Interviewer: The target is a DUF4226 domain-containing protein from Mycolicibacterium, possibly just one domain of it.

Target sequence: MAGQSSEPSGSIPEHEDRLVARNAKISAADRELEDIITGAYENAVNSKARLTRISEEIEQRAAAQESLPDDSPMVGRELHQFLLAKQQEIAKIVTDAAADAAARRDRLRQLSFDDSTSPQA

Starting nanobody sequence: QVQLVESGGGSVQAGGSLRLSCAASGSFSIILGMGWYRQAPGKQRELVAAIALLGETKYADFVKGRFTISRDNAKNTVYLQMNSLKPEDTAVYYCKAVIPNPGGRRGTIAYWGQGTQVTVSS

The predicted pose of the binder on its target:
């Protein structure tokens, strides 16, 4: 947060407005950079948590399967349906993570910290 | 509690080089990003360069390839190699680190160093 409490002696209003606009742009760009970094971290943590939960569910299903008859047709069908559902969940997590990473990369690429309007003197 | 200590500043003639270092210490799990900012007398603080945990970098346009940011994750240290220095690069250079909020799962905290003076004479 930058305070603009003083004016240069004899200042022209458009000069002061241009400096204030430049400072606001730099501050917003820094905040956007922090948001990109923070969001990437939080999404990675969330994706890892979702994949960990799926891994635990698969492990629990495998343990339960060991206590069932090996050649029951109903058990085989239920296992197949379970694994298909987990595959779909994993595919969605991967797709969401890739889309988020691409969007954040684009935001970073578009971010500007430079003031293209140089003072003339 | 995180502390950032800058070093490597000083006076140099135009065209010269300096290498700034910033070491992070204290209690933290990971540093998500580090960067260098500068503030000249009468101007606002501005980004010079930033580097994220995985090595992705961003530079201000005025750098124009003259400066290089790098980090040593084992030492929790970020460096700014400054070449082809100009009098307009004269400023106090500040280190910034972005670290996850230790008390919650959302958000980050930014920490700042006290700054190191760089003076470039013509």
């Amino acid at each position: 947060m930058a305070g603009q409490s003083s004016e240069p002696s004899g200042s022209i209003p458009e000069h002061e407005d241009r400096l204030v606009a430049r400072n606001a742009k730099i501050s917003a760009a820094d905040r956007e950079l922090e948001d990109i970094i923070t969001g990437a971290y939080e999404n990675a943590v969330n994706s890892k948590a979702r994949l960990t939960r799926i891994s635990e569910e698969i492990e629990q299903r495998a343990a339960a399967q060991e206590s069932l008859p090996d050649d029951s047709p109903m058990v085989g069908r239920e296992l197949h349906q379970f694994l298909l559902a987990k595959q779909q969940e994993i595919a969605k997590i991967v797709t969401d993570a890739a889309a988020d990473a691409a969007a954040r990369r684009d935001r970073l690429r578009q971010l500007s910290f430079d003031d293209s309007t140089s003072p003339q003197a | 509690q995180v502390q950032l200590v800058e070093s490597g500043g000083g006076s140099v003639q135009a065209g010269g080089s300096l290498r700034l270092s910033c070491a992070a210490s204290g209690s933290f799990s990971i540093i998500l990003g580090m960067g260098w900012y500068r503030q000249a007398p009468g101007k606002q603080r501005e980004l010079v360069a930033a580097i994220a945990l995985l090595g992705e970098t961003k530079y201000a346009d005025f750098v124009k390839g003259r400066f290089t940011i790098s980090r040593d994750n084992a030492k929790n240290t970020v460096y700014l190699q400054m070449n082809s220095l100009k009098p307009e690069d004269t400023a106090v250079y500040y280190c910034k680190a972005v670290i996850p909020n230790p008390g919650g799962r959302r958000g980050t905290i930014a920490y700042w160093g006290q700054g190191t003076q760089v003076t470039v004479s013509s």

Designer: Every structure and outcome here reflects how a computer model sees the interface, and none comes from an experiment.

Interviewer: Numbering sequentially along each chain, the first candidate swaps the nanobody's leucine 32 to tyrosine and proline 100 to alanine. What happens?

Designer: Predicted binding is much weaker, with no reliable pose, so the starting design remains the parent. There, Leu32 rests against the target's Ile37 and Tyr41, and Pro100 also meets Tyr41. Tyrosine may crowd this patch, or alanine may cover too little of it.

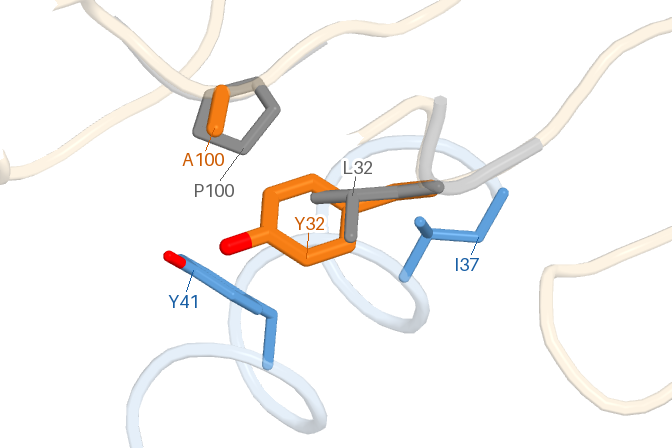
Leucine 32 to tyrosine and proline 100 to alanine, overlaid on the parent's pose near Ile37 and Tyr41, with old side chains gray, new ones orange and target residues blue. Throughout, dashed lines are the polar contacts of just the one model drawn; a bond that most other predictions lack is treated as absent in the text.

Interviewer: What about leucine 32 to valine with threonine 108 to serine?

Designer: This is predicted to improve binding greatly, and it becomes the parent. Val32 keeps the contacts with the target's Ile37 and Tyr41, and Ser108 keeps the hydrogen bond to its Thr38. The pose shifts, bringing the binder's Ile30, Leu47 and Ala52 against the target's Tyr41, Leu33 and Ile37, respectively. Smaller side chains may let the surfaces settle together.

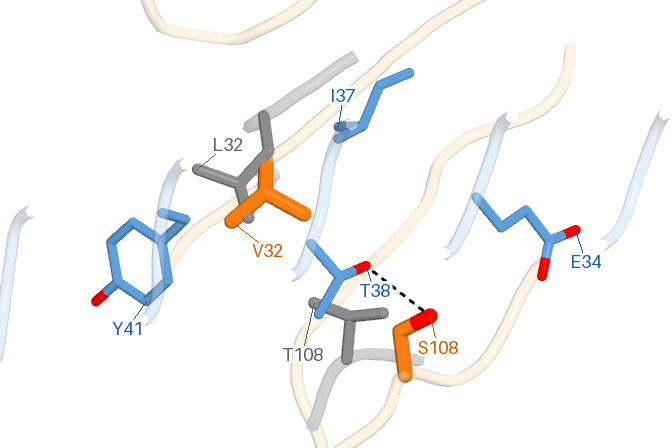
Leucine 32 to valine and threonine 108 to serine, beside the target's Ile37, Thr38 and Tyr41.

Interviewer: Next come isoleucine 30 to asparagine and valine 32 to glutamate.

Designer: Predicted binding weakens sharply, and the model cannot place the nanobody with confidence. Both original residues touch the target's Tyr41, and Val32 also meets Ile37. Burying a charge against those side chains would plausibly be costly.

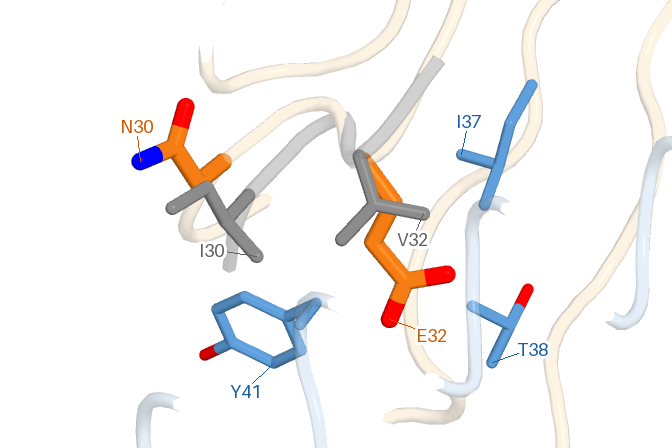
Isoleucine 30 to asparagine and valine 32 to glutamate, overlaid on the parent's pose near the target's Ile37 and Tyr41.

Interviewer: And glycine 33 to tyrosine with alanine 52 to valine?

Designer: The pair is predicted to impair binding severely, leaving no dependable pose. In the parent, Gly33 grazes the target's Ile37 and Ala52 sits against it, so there may be little room for added bulk.

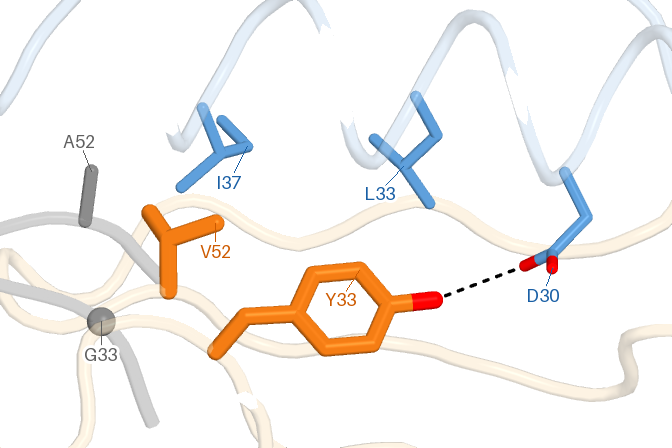
Glycine 33 to tyrosine and alanine 52 to valine, near the target's Asp30, Leu33 and Ile37.

Interviewer: How about alanine 52 to glycine, serine 108 to threonine and isoleucine 109 to tyrosine?

Designer: Predicted binding is far weaker. Gly52 only brushes the target's Ile37, and the pose shifts, taking the binder's Leu53 off the target's Tyr41. Thr108 still hydrogen-bonds to the target's Thr38, while position 109 has no lasting contact either way. These contacts don't single out a cause.

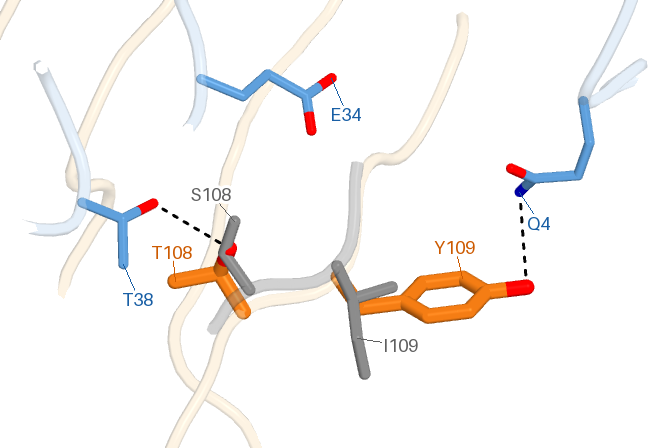
Serine 108 to threonine and isoleucine 109 to tyrosine, with the target's Glu34 and Thr38.

Interviewer: Suppose we swap alanine 52 to leucine and serine 108 to lysine.

Designer: That is predicted to impair binding heavily, and no convincing pose emerges. Leucine may be too big beside the target's Ile37, and lysine removes the hydroxyl suited to bonding with its Thr38.

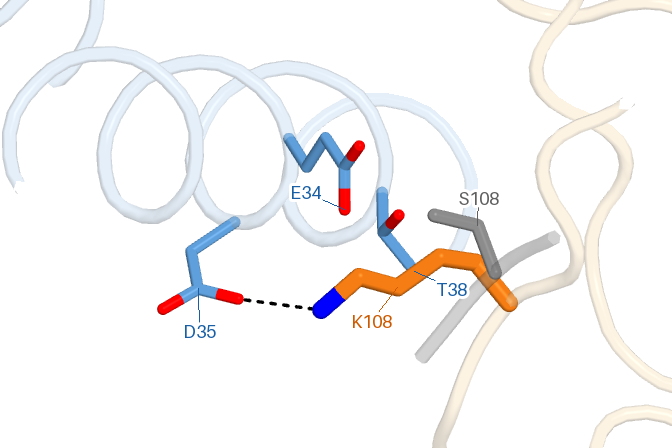
Serine 108 to lysine, near the target's Glu34, Asp35 and Thr38.

Interviewer: What of lysine 96 to aspartate, valine 98 to threonine and arginine 105 to lysine?

Designer: Predicted binding is much weaker, with the placement uncertain. The parent's Lys96 forms salt bridges with the target's Asp30 and Glu34, which aspartate would likely repel. Val98 and Arg105 of the binder make only glancing contacts, so I suspect the charge reversal, though it isn't isolated.

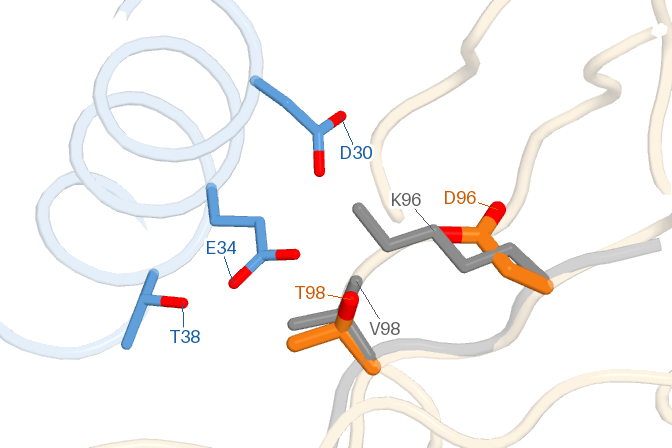
Lysine 96 to aspartate and valine 98 to threonine, overlaid on the parent's pose near the target's Asp30, Glu34 and Thr38.

Interviewer: Then leucine 53 to serine with valine 98 to leucine?

Designer: Predicted binding is stronger, making this the new parent. Where Val98 just skims the target's Glu34 and Thr38, the longer Leu98 lies against Glu34 and Ile37. Ser53 gives up contact with the target's Tyr41, while the binder's Leu54 gains one with its Ala40. The added packing may outweigh the loss.

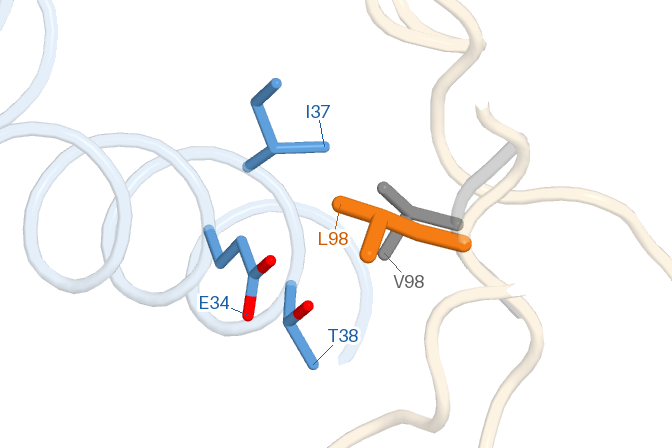
Valine 98 to leucine, beside the target's Glu34, Ile37 and Thr38.

Interviewer: What follows from lysine 96 to histidine and leucine 98 to tyrosine?

Designer: They are predicted to impair binding greatly, without a trustworthy pose. Histidine, shorter and mostly neutral, is unlikely to bridge the target's Asp30 and Glu34. Tyrosine may also overfill leucine's place against Glu34 and Ile37.

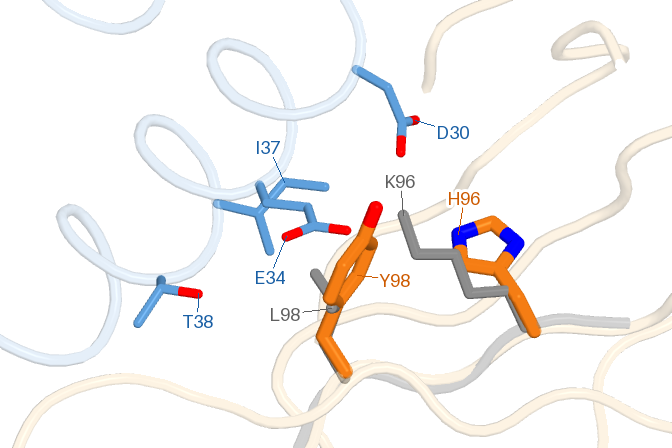
Lysine 96 to histidine and leucine 98 to tyrosine, overlaid on the parent's pose near the target's Asp30, Glu34 and Ile37.

Interviewer: Now take isoleucine 30 to serine, alanine 52 to glycine and isoleucine 99 to valine.

Designer: These are predicted to improve binding, and all three carry forward. Ser30 still meets the target's Tyr41, Gly52 only grazes its Ile37, and position 99 still lacks a persistent contact. The gains lie elsewhere: the binder's Val32 reaches the target's Thr38, Glu56 meets its Leu108, and Leu54 makes a backbone hydrogen bond to its Arg105. The binder's Leu98 leaves Ile37. Trimming may ease the fit, but Gly52 also appeared in a candidate predicted to be far weaker, so context seems to matter.

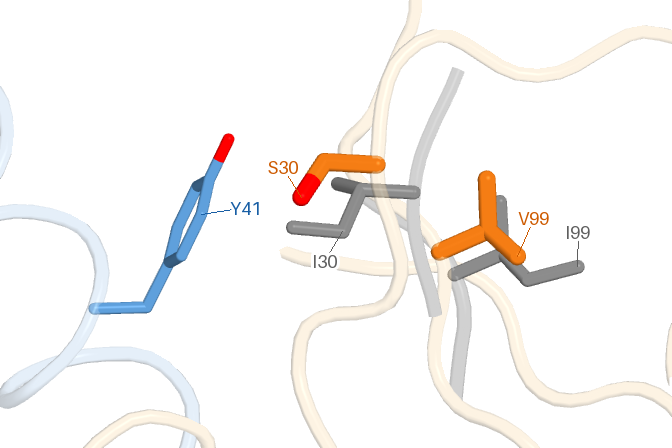
Isoleucine 30 to serine and isoleucine 99 to valine, with the target's Tyr41.

Interviewer: How do lysine 96 to arginine and glycine 107 to leucine fare?

Designer: Predicted binding drops steeply, and the pose is unresolved. Arginine keeps the charge, but its shape may not suit the target's Asp30 and Glu34. Leucine could disturb the backbone hydrogen bond from the binder's Gly107 to the target's Glu42.

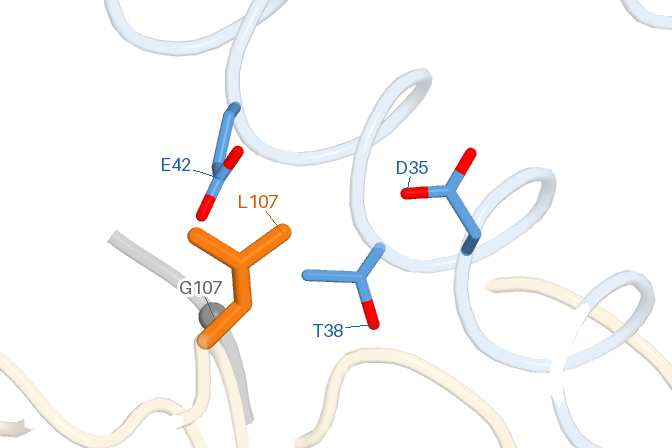
Glycine 107 to leucine, overlaid on the parent's pose near the target's Thr38 and Glu42.

Interviewer: And glycine 52 to arginine with glutamate 56 to methionine?

Designer: Predicted binding is far weaker, with no credible placement. Arginine puts a long, charged side chain where glycine just clears the target's Ile37. The binder's Glu56 lies along the target's Arg105 and Leu108, and methionine removes a charge that may complement that arginine.

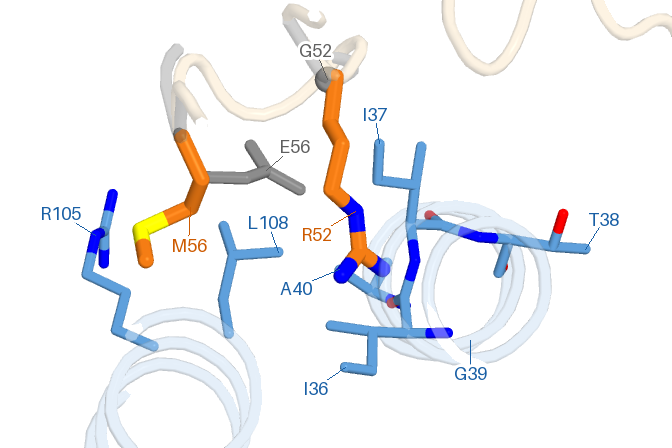
Glycine 52 to arginine and glutamate 56 to methionine, overlaid on the parent's pose near the target's Ile37, Arg105 and Leu108.

Interviewer: Consider serine 30 to leucine, glutamate 56 to arginine and arginine 106 to glycine.

Designer: Together they are predicted to impair binding badly, and no firm pose appears. Arg56 would face the target's like-charged Arg105, and Gly106 cannot keep the parent's salt bridge to the target's Glu42. Leu30 adds bulk by the target's Tyr41, though earlier parents accommodate isoleucine there.

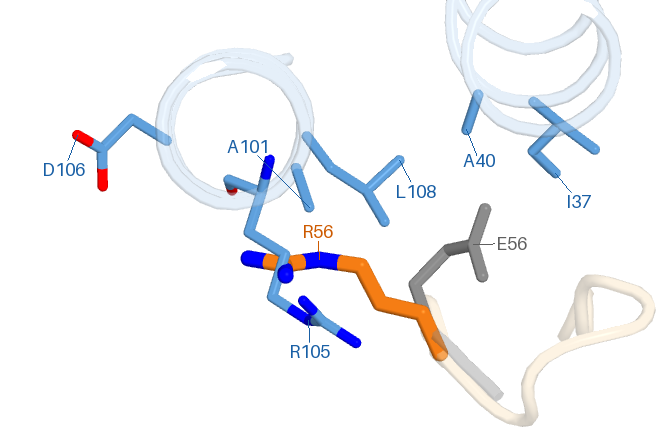
Glutamate 56 to arginine, overlaid on the parent's pose near the target's Arg105 and Leu108.

Interviewer: What about valine 32 to serine and leucine 98 to aspartate?

Designer: Predicted binding is much weaker, and the model settles on no clear pose. Serine offers less nonpolar surface to the target's Ile37, Thr38 and Tyr41, while aspartate sets a negative charge where leucine meets its Glu34.

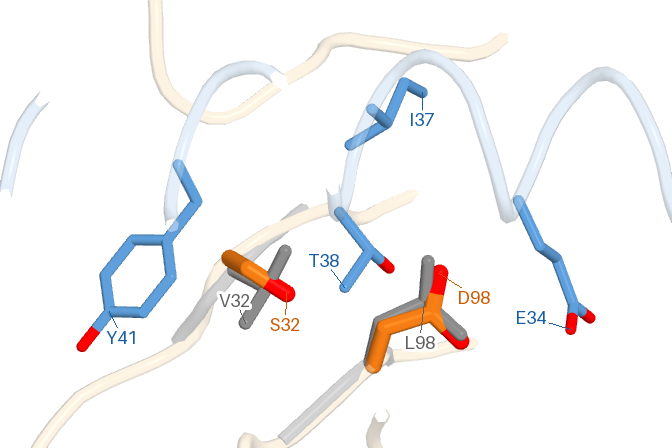
Valine 32 to serine and leucine 98 to aspartate, overlaid on the parent's pose near the target's Glu34, Ile37 and Tyr41.

Interviewer: Next are threonine 57 to serine, glycine 107 to phenylalanine and alanine 110 to leucine.

Designer: Predicted binding is weaker. Position 57 still skims the target's Leu108, Leu110 now presses on its Glu34, and Leu98 regains its Ile37. But Phe107 loses the backbone bond to the target's Glu42. The binder's Lys96 also loses its salt bridge to Asp30 and packing on Glu34, and Leu54 its bond to the target's Arg105. The new packing apparently cannot compensate.

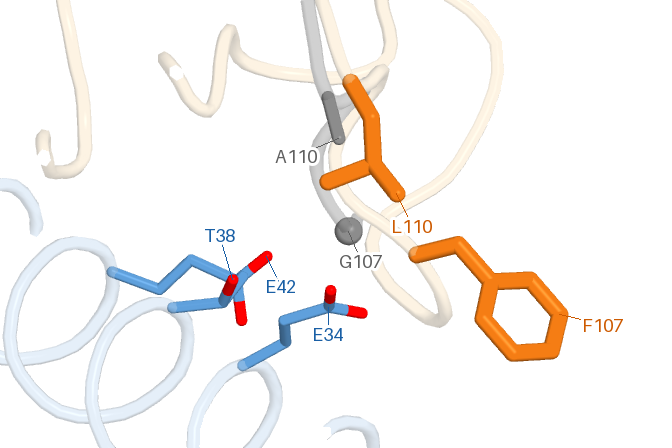
Glycine 107 to phenylalanine and alanine 110 to leucine, with the target's Glu34, Thr38 and Glu42.

Interviewer: And leucine 98 to alanine with glycine 107 to tyrosine?

Designer: This is predicted to impair binding greatly. Ala98 no longer holds the target's Glu34, Tyr107 loses the bond to its Glu42, and the pose shifts. The same contacts of the binder's Lys96 and Leu54 disappear as with Phe107, suggesting that bulk at 107 unsettles the wider interface.

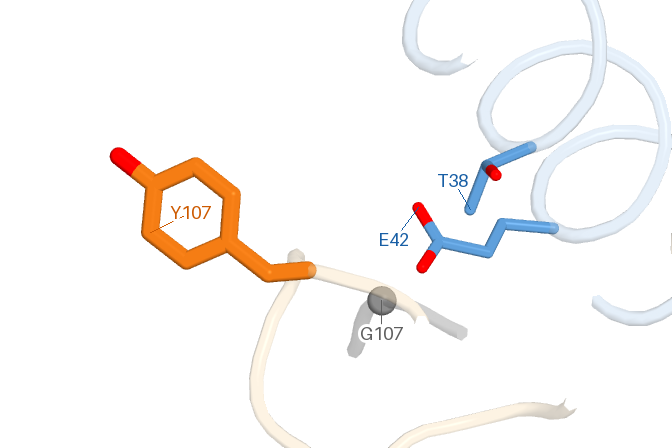
Glycine 107 to tyrosine, near the target's Thr38 and Glu42.

Interviewer: Which design comes out best, and what does this target want?

Designer: The best is the standing parent, with a confidently modelled interface and much stronger predicted binding than the start. It carries Ser30, Val32, Gly52, Ser53, Leu98, Val99 and Ser108.

Final sequence: QVQLVESGGGSVQAGGSLRLSCAASGSFSSIVGMGWYRQAPGKQRELVAAIGSLGETKYADFVKGRFTISRDNAKNTVYLQMNSLKPEDTAVYYCKALVPNPGGRRGSIAYWGQGTQVTVSS

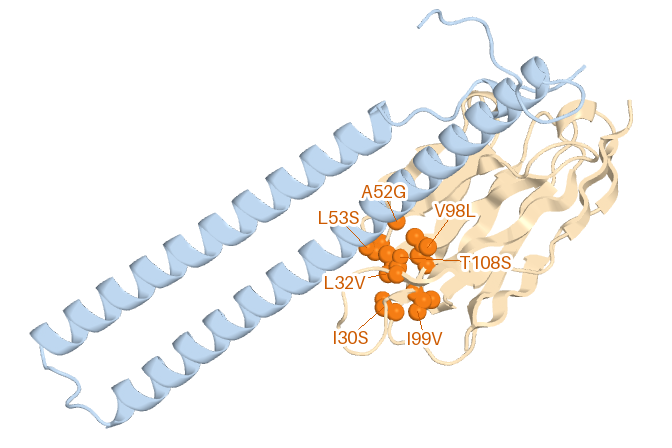
The final complex, target pale blue and binder pale orange, with side chains that differ from the start as orange spheres.

Designer: The predictions favor compact packing on the target's helical Ile37, Thr38 and Tyr41, through the binder's Val32, Ser30 and Pro100, with Ser108 hydrogen-bonding to Thr38. The target's acidic Asp30 and Glu34 suit the binder's Lys96, supported by Tyr37 on Asp30 and Leu98 on Glu34. Its Glu42 pairs with the binder's Arg106 and Gly107 backbone.

Around the target's Arg105, Leu108 and Leu111, the modelled interface relies on the binder's Leu54, Glu56 and Lys58, while Leu47 covers the target's Leu33 and Phe113.

Since the swaps come in groups, single-position lessons remain inferences. Still, the predictions favor avoiding bulk at binder positions 33, 52 and 107, polar or aromatic replacements at 32 and 98, and the loss of Lys96 or Glu56.